# Reshaping a nanobody against a leech homeobox protein

Our target is a homeobox domain-containing protein from Helobdella robusta, possibly just one domain of it: LKRLRTAFTTAQMNCLEKIFRFRHYLVGERRRELASKLGLTETQVKVWFQNRRTKEKKMADEAAYKNL

We start from this nanobody: EVQLVESGGGLVEAGGSLRLSCVASGLNLSSYDMAWFRQVPGQEREFVSHIFWFIGFSYYADSVKGRFTISRDNAKNAMYLQMNELKPDDTAVYYCAAIDSKSASNMNSPDYDFWGQGTQVTVSS

Predicted structure:
């Protein structure tokens, strides 16, 4: 599903955000484990982390531009 | 008054096992994430393991992955670290730590709200 639009619950989003801030990458068996604990598919978690890393990069690029 | 009390440390031969406990009082661990750190004298504290308490999800330092297991017991308001296949390099003082689950933390910043006083683990060759 290339354009999966997922309505995460507040609890799911809070958990995903906390885990991302701790470590930006989650792959393999660990990703499947998190997905199961959150009641999500592995693909939903994978895409969430991919999108969140992209957001983090955009924030870093904007901060670097402001300091020019 | 918040207290984190570690126990279970001691002297063990290489290849052996120990189970550390961290019991909390003055706080309900369901509102906190928990971690284990260790420190050798003259060195900075080293991350060992972190558990996101409510969900029971955990991370480990590469040096202990596959040998150590962090766990929780909500009924006892306690956290554990099962340490298997111990090596002399695991010799250190082990600390448990807690951070409000609403706060951010990461492996490279020991910015935890509460810390225990530590328990010594000594692994002889």
């Amino acid at each position: 599903l290339k354009r999966l639009r997922t309505a995460f619950t507040t609890a799911q989003m809070n958990c995903l955000e906390k885990i991302f801030r701790f470590r930006h990458y989650l792959v393999g068996e660990r990703r499947r484990e998190l997905a199961s604990k959150l009641g999500l598919t592995e693909t939903q978690v994978k895409v969430w982390f991919q999108n969140r890393r992209t957001k983090e990069k955009k924030m870093a690029d904007e901060a670097a531009y402001k300091n020019l | 008054e918040v207290q984190l009390v570690e126990s279970g440390g001691g002297l063990v031969e290489a290849g052996g096992s120990l189970r550390l406990s961290c019991v909390a009082s003055g706080l309900n661990l369901s509102s906190y994430d928990m971690a284990w750190f260790r420190q050798v004298p003259g060195q900075e504290r080293e991350f060992v393991s972190h558990i996101f308490w409510f969900i029971g999800f955990s991370y480990y330092a590469d040096s202990v992955k596959g040998r150590f297991t962090i766990s929780r017991d909500n009924a006892k308001n306690a956290m554990y670290l099962q340490m298997n296949e111990l090596k002399p390099d695991d010799t250190a003082v082990y600390y448990c730590a807690a951070i409000d689950s609403k706060s951010a933390s990461n492996m490279n910043s020991p910015d935890y709200d509460f810390w225990g006083q530590g328990t010594q683990v000594t692994v002889s060759s």

The site is mostly helical. The target offers nonpolar surface at Cys15, Ile19, Phe22, Leu34 and Leu38, among charged residues such as Lys18, Arg21, Arg30, Glu33 and Lys37, with Arg23 and Leu26 in a loop. The nanobody's CDR2 covers much of this surface, while CDR1 meets Lys18 and CDR3 meets Lys18 and Phe22.

Every structure and binding outcome here is a computer prediction, not a measurement. Numbering runs sequentially along each chain, without an antibody scheme. Each step makes replacements in the nanobody and is compared with the parent sequence, the best design so far.

## Step 1: Phe52→Tyr, Ser105→Tyr

With tyrosines at 52 and 105, predicted binding is weaker. In the parent, Phe52 of CDR2 rests against the target's Lys18, Ile19 and Phe22, while Ser105 of CDR3 grazes Arg21 and Phe22. The variant cannot be placed reliably; a buried hydroxyl or added bulk could be responsible.

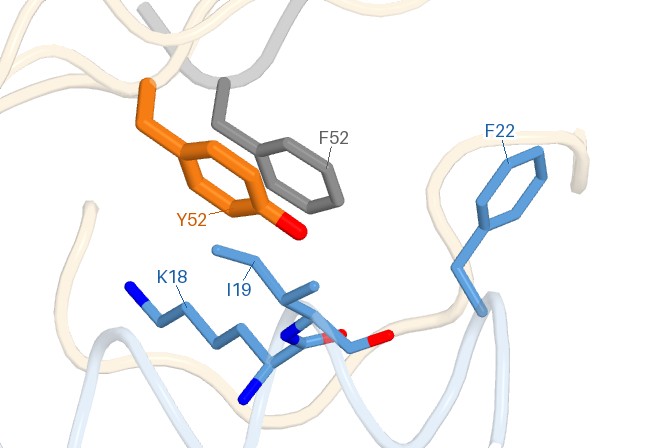
Phe52→Tyr beside the target's Lys18, Ile19 and Phe22, with the old side chain gray, the new one orange and target residues blue. Throughout, dashed lines are the polar contacts of just the one model drawn; the text goes by what most predictions agree on, which may be fewer bonds.

## Step 2: Ile55→Tyr, Phe57→Tyr, Ser58→Gly

These CDR2 replacements are computed to be unfavorable, and the pose becomes uncertain. Ile55 normally contacts the target's Cys15, Lys37 and Leu38, and Phe57 lies among Ile19, Leu26, Arg30, Glu33 and Leu34. Tyrosines may fit poorly here, and glycine may loosen the backbone that hydrogen-bonds to Arg30.

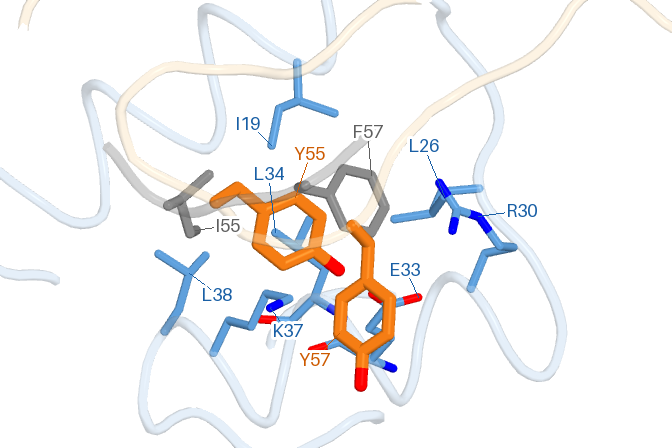
Ile55→Tyr and Phe57→Tyr, overlaid on the parent's pose, near the target's Ile19, Leu34, Lys37 and Leu38.

## Step 3: Asp33→Gln, Phe57→Tyr, Ala104→Val

The calculation disfavors this trio and yields no dependable complex. Glutamine removes the charge behind CDR1's salt bridge to the target's Lys18, valine enlarges a CDR3 residue beside Arg21, and Tyr57 again adds a hydroxyl to largely nonpolar surroundings. We cannot separate their effects.

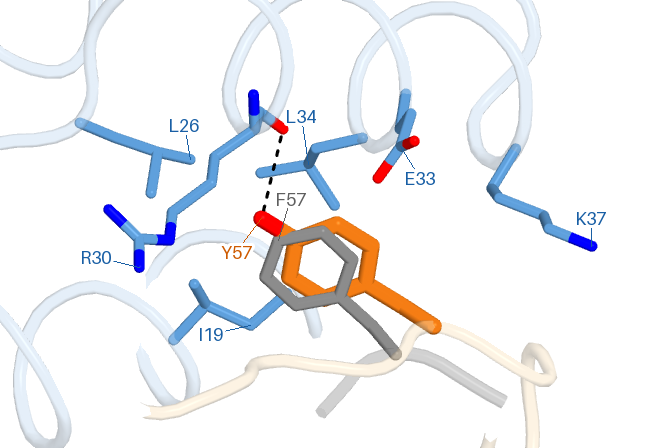
Phe57→Tyr among the target's Ile19, Leu26, Arg30, Glu33, Leu34 and Lys37.

## Step 4: Asp33→Pro, Asn106→Leu, Tyr112→His

Here the modelled interface deteriorates sharply, leaving no trustworthy pose. Proline also gives up the salt bridge to the target's Lys18, and it constrains the backbone. The CDR3 replacements disturb the surroundings of the target's Phe22, which Asn106 leans on and Tyr112 brushes.

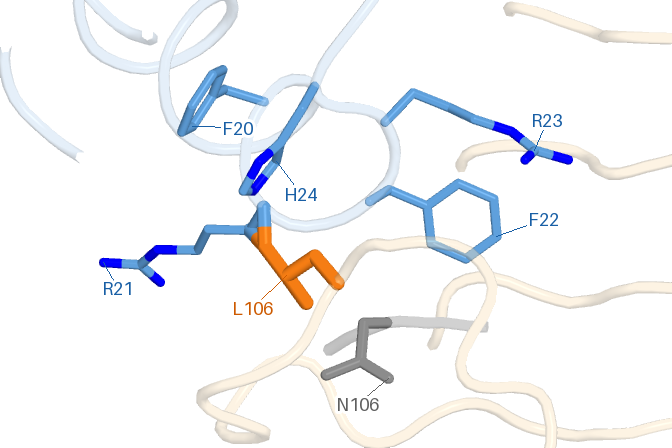
Asn106→Leu beside the target's Arg21, Phe22 and Arg23.

## Step 5: Ser58→Thr, Ser103→Arg, Ser105→Ala

Replacing these serines makes predicted binding stronger. Thr58 keeps the backbone hydrogen bond to the target's Arg30, whereas Arg103 loses the one Ser103 made to Lys18. Ala105 settles against Phe22 as Asn106 leaves it, and Ala104 gains contact with Arg21. A methyl group plausibly suits that aromatic ring better than a hydroxyl, though it is not tested alone. This becomes the parent sequence.

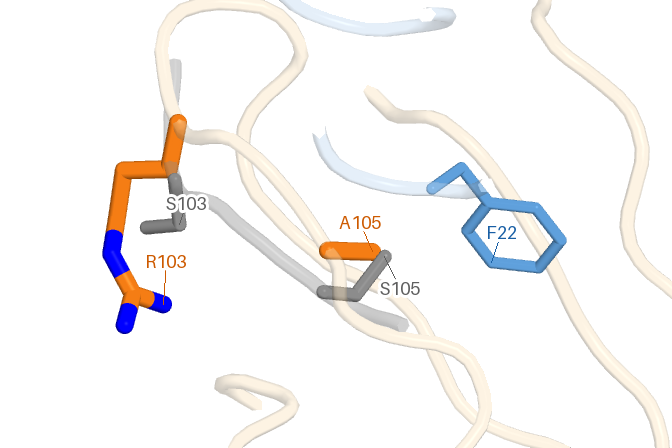
Ser105→Ala and Ser103→Arg, with the target's Phe22.

## Step 6: Tyr59→Glu, Met107→Pro

With this pair, the modelled interface improves. Glu59 in CDR2 gives up tyrosine's contact with the target's Ile19, but stays against Phe22 and Arg23 and forms a salt bridge with the arginine. Pro107 keeps methionine's contact with Phe22, drops the one with Arg23, and may stiffen CDR3. The charge pairing is an appealing explanation, but either replacement could contribute. Both are carried forward.

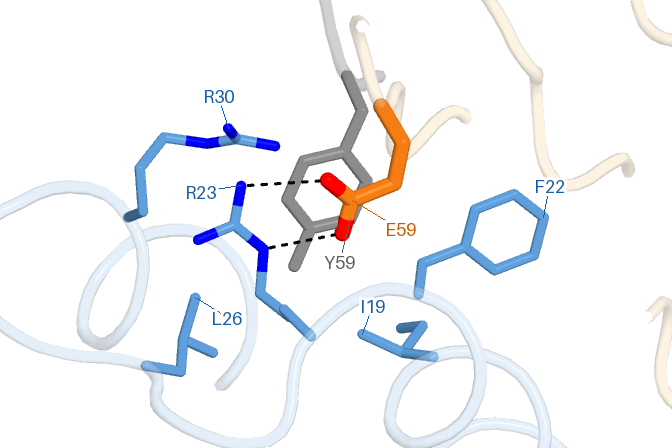
Tyr59→Glu near the target's Ile19, Phe22, Arg23, Leu26 and Arg30.

## Step 7: Phe52→Leu, Arg103→Ile

Predicted binding is much weaker with these aliphatic residues, and the docking is unreliable. Arg103 only skims the target's Lys18, so suspicion falls more on position 52, where leucine lacks the flat ring that meets Lys18, Ile19 and Phe22.

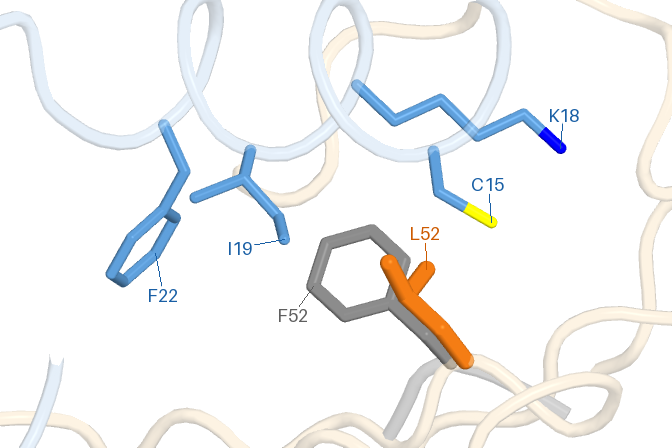
Phe52→Leu facing the target's Cys15, Lys18, Ile19 and Phe22.

## Step 8: His50→Trp, Gly56→Tyr, Pro107→Phe

These larger aromatics are strongly disfavored by the calculation. Each gains something on the target: beyond Phe22, Trp50 reaches Ile19 and Phe107 reaches Lys18, while Tyr56 makes a backbone hydrogen bond to Lys37. But the nanobody's Phe52 loses Phe22, Phe57 loses Lys37, and Glu59 no longer lies snugly against Arg23. The added bulk seems to displace established contacts.

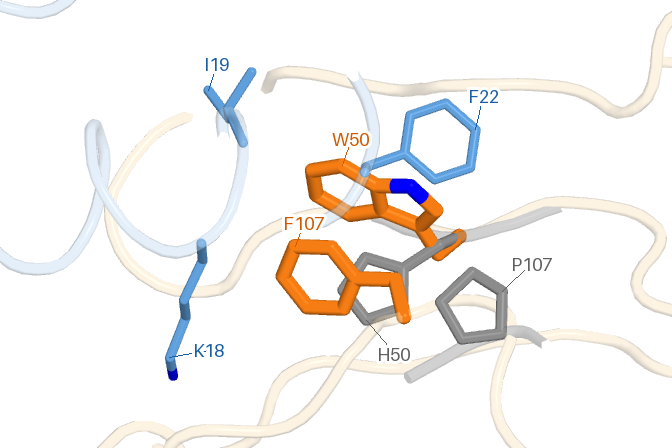
Pro107→Phe and His50→Trp near the target's Lys18, Ile19 and Phe22, with the old binder overlaid on the new pose.

## Step 9: His50→Phe, Ser101→Glu

This pair is computed to be unfavorable. Phe50 in CDR2 still meets the target's Phe22, and Glu101 in CDR3 keeps the backbone hydrogen bond to Lys18 without gaining a salt bridge. Elsewhere, packing is lost between Glu59 and the target's Arg23, and between Ala104 and Lys18. The replaced residues' own contacts do not explain the result.

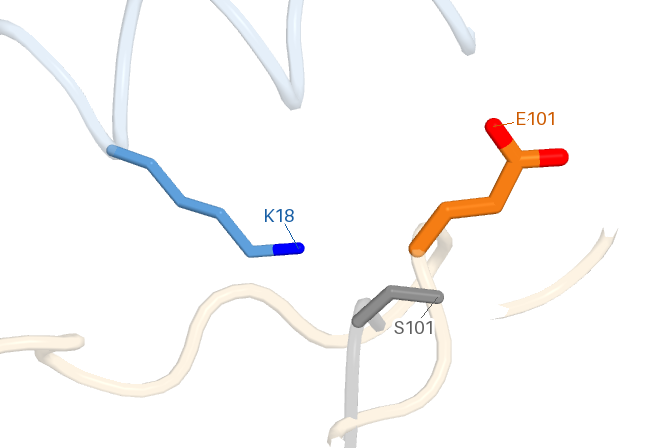
Ser101→Glu beside the target's Lys18.

## Step 10: Phe52→Trp, Glu59→Lys, Tyr112→Asp

Predicted binding is far weaker for this combination, with no settled pose. Lys59 puts a positive charge where glutamate paired with the target's Arg23, and tryptophan may crowd the space beside Ile19 and Phe22. Asp112 replaces a ring that only brushed Phe22.

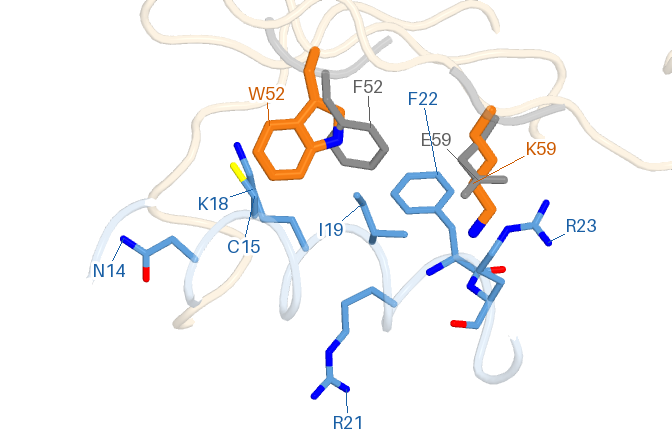
Phe52→Trp and Glu59→Lys, overlaid on the parent's pose, near the target's Lys18, Ile19, Phe22 and Arg23.

## Step 11: Phe57→Ile, Arg103→Ser

The modelled interface deteriorates greatly with these two, and the placement is doubtful. Serine merely restores the starting residue at 103. The likelier cause is isoleucine, which may not span the target's Ile19, Arg30, Glu33, Leu34 and Lys37 as Phe57 does.

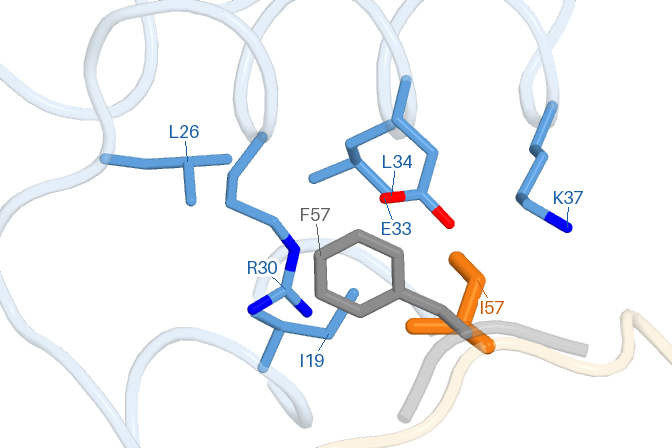
Phe57→Ile, overlaid on the parent's pose, among the target's Ile19, Arg30, Glu33, Leu34 and Lys37.

## Step 12: Phe54→Ser, Ala104→Gly

The calculation favors these smaller residues. Phe54 in CDR2 had no consistent target contact, and serine lightly touches Cys15. Gly104 trades alanine's contact with Lys18 for a backbone hydrogen bond to the target's Arg21. Arg103 gains such a bond too, and Pro107 now rests against Arg21. Glycine's flexibility may let CDR3 settle there, though serine could also help. This is our new parent sequence.

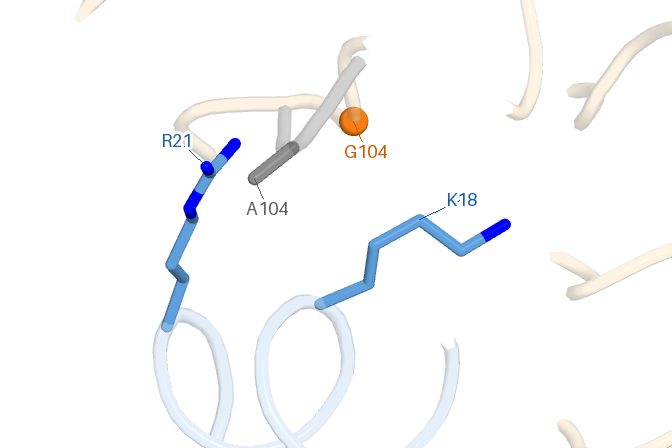
Ala104→Gly near the target's Lys18 and Arg21.

## Step 13: Ile55→Phe, Glu59→Asp, Ser101→Gly

This set is computed to be highly unfavorable and gives no credible pose. Phenylalanine may be too large where Ile55 meets the target's Cys15, Lys37 and Leu38. Aspartate keeps the charge but shortens the reach toward Arg23, and glycine may loosen the backbone bonded to Asn14 and Lys18.

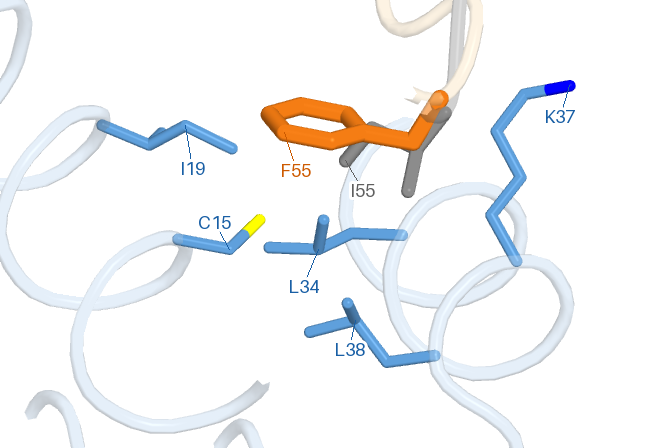
Ile55→Phe among the target's Cys15, Ile19, Leu34, Lys37 and Leu38.

## Step 14: Phe52→Ala, Arg103→Asn

With these shorter side chains, predicted binding is much weaker and the complex is poorly defined. Alanine would leave a gap against the target's Lys18, Ile19 and Phe22. Arg103 bonds to Arg21 through the backbone, which asparagine could in principle preserve.

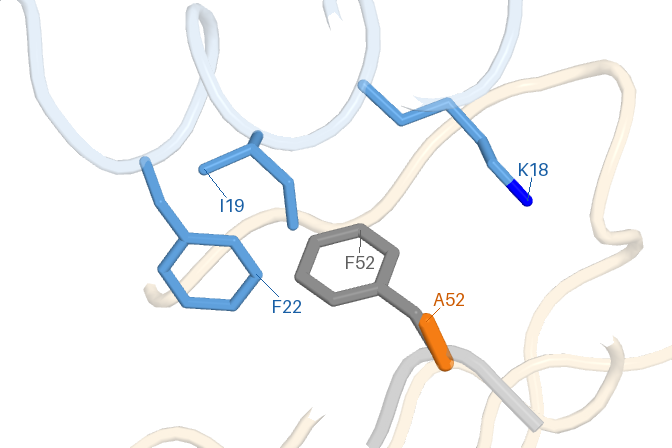
Phe52→Ala facing the target's Lys18, Ile19 and Phe22.

## Step 15: Ser54→Ile, Glu59→Val

The calculation heavily disfavors this pair and cannot position the nanobody with confidence. Valine has neither glutamate's charge for the target's Arg23 nor its reach toward Phe22. Isoleucine adds a branched, nonpolar group at the margin near Cys15.

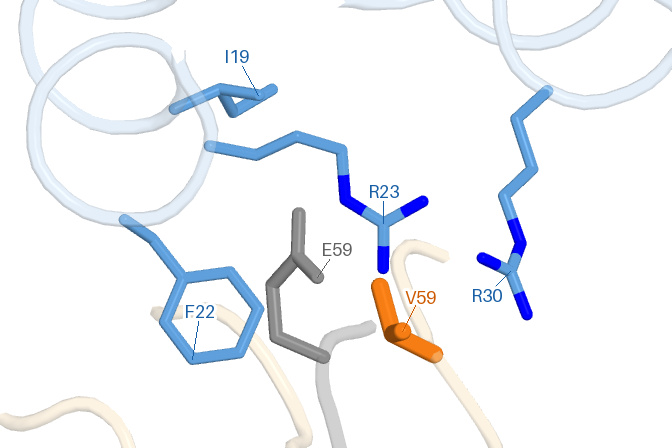
Glu59→Val near the target's Ile19, Phe22, Arg23 and Arg30.

## Step 16: Ser54→Phe, Ser101→Thr

Here the modelled interface deteriorates. The restored Phe54 again finds no lasting partner, giving up serine's light touch on the target's Cys15. Thr101 adds a hydrogen bond to Lys18 but loses the backbone bond to Asn14. Either could account for the decline.

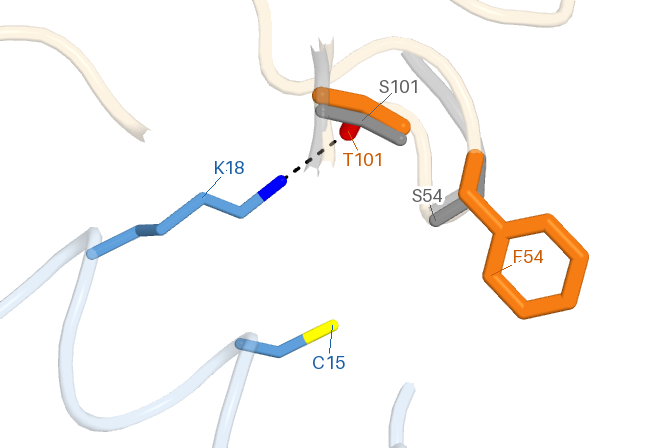
Ser101→Thr and Ser54→Phe with the target's Cys15 and Lys18.

## The resulting design

The best design combines the replacements from steps 5, 6 and 12: EVQLVESGGGLVEAGGSLRLSCVASGLNLSSYDMAWFRQVPGQEREFVSHIFWSIGFTEYADSVKGRFTISRDNAKNAMYLQMNELKPDDTAVYYCAAIDSKRGANPNSPDYDFWGQGTQVTVSS

Its predicted binding is much stronger than the starting nanobody's, and its interface is modelled with confidence.

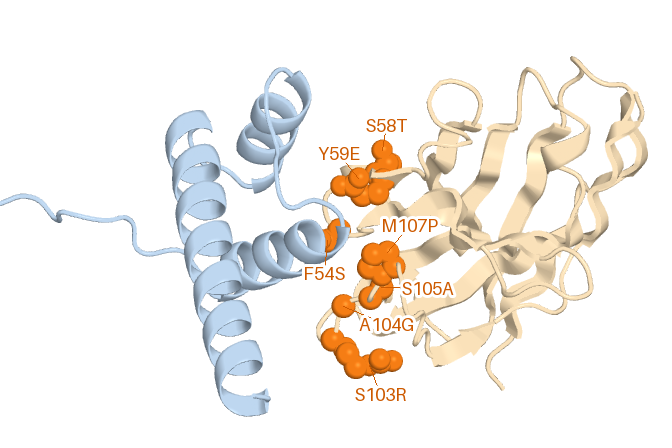
The final complex, with the target pale blue, the binder pale orange and side chains that differ from the start as orange spheres.

## What this target wants

The predictions favor a nonpolar CDR2 core: Phe52 against the target's Lys18, Ile19 and Phe22, Ile55 by Cys15 and Leu38, and Phe57 between Ile19 and Leu34. The target's Phe22 is a hub, also met by the nanobody's Phe47, His50, Ala105 and Pro107.

Around that core, they favor acids paired with the target's basic residues: Asp33 with Lys18, and Glu59 with Arg23. Backbone hydrogen bonds complete the interface, from Thr58 to Arg30, Ser101 to Asn14 and Lys18, and Arg103 and Gly104 to Arg21. Small residues appear to suit positions 54, 104 and 105.

The predictions disfavor variants that alter the core trio, enlarge His50, remove either acid or shorten Glu59. Because replacements always came in groups, these preferences are inferences, and real binding remains untested.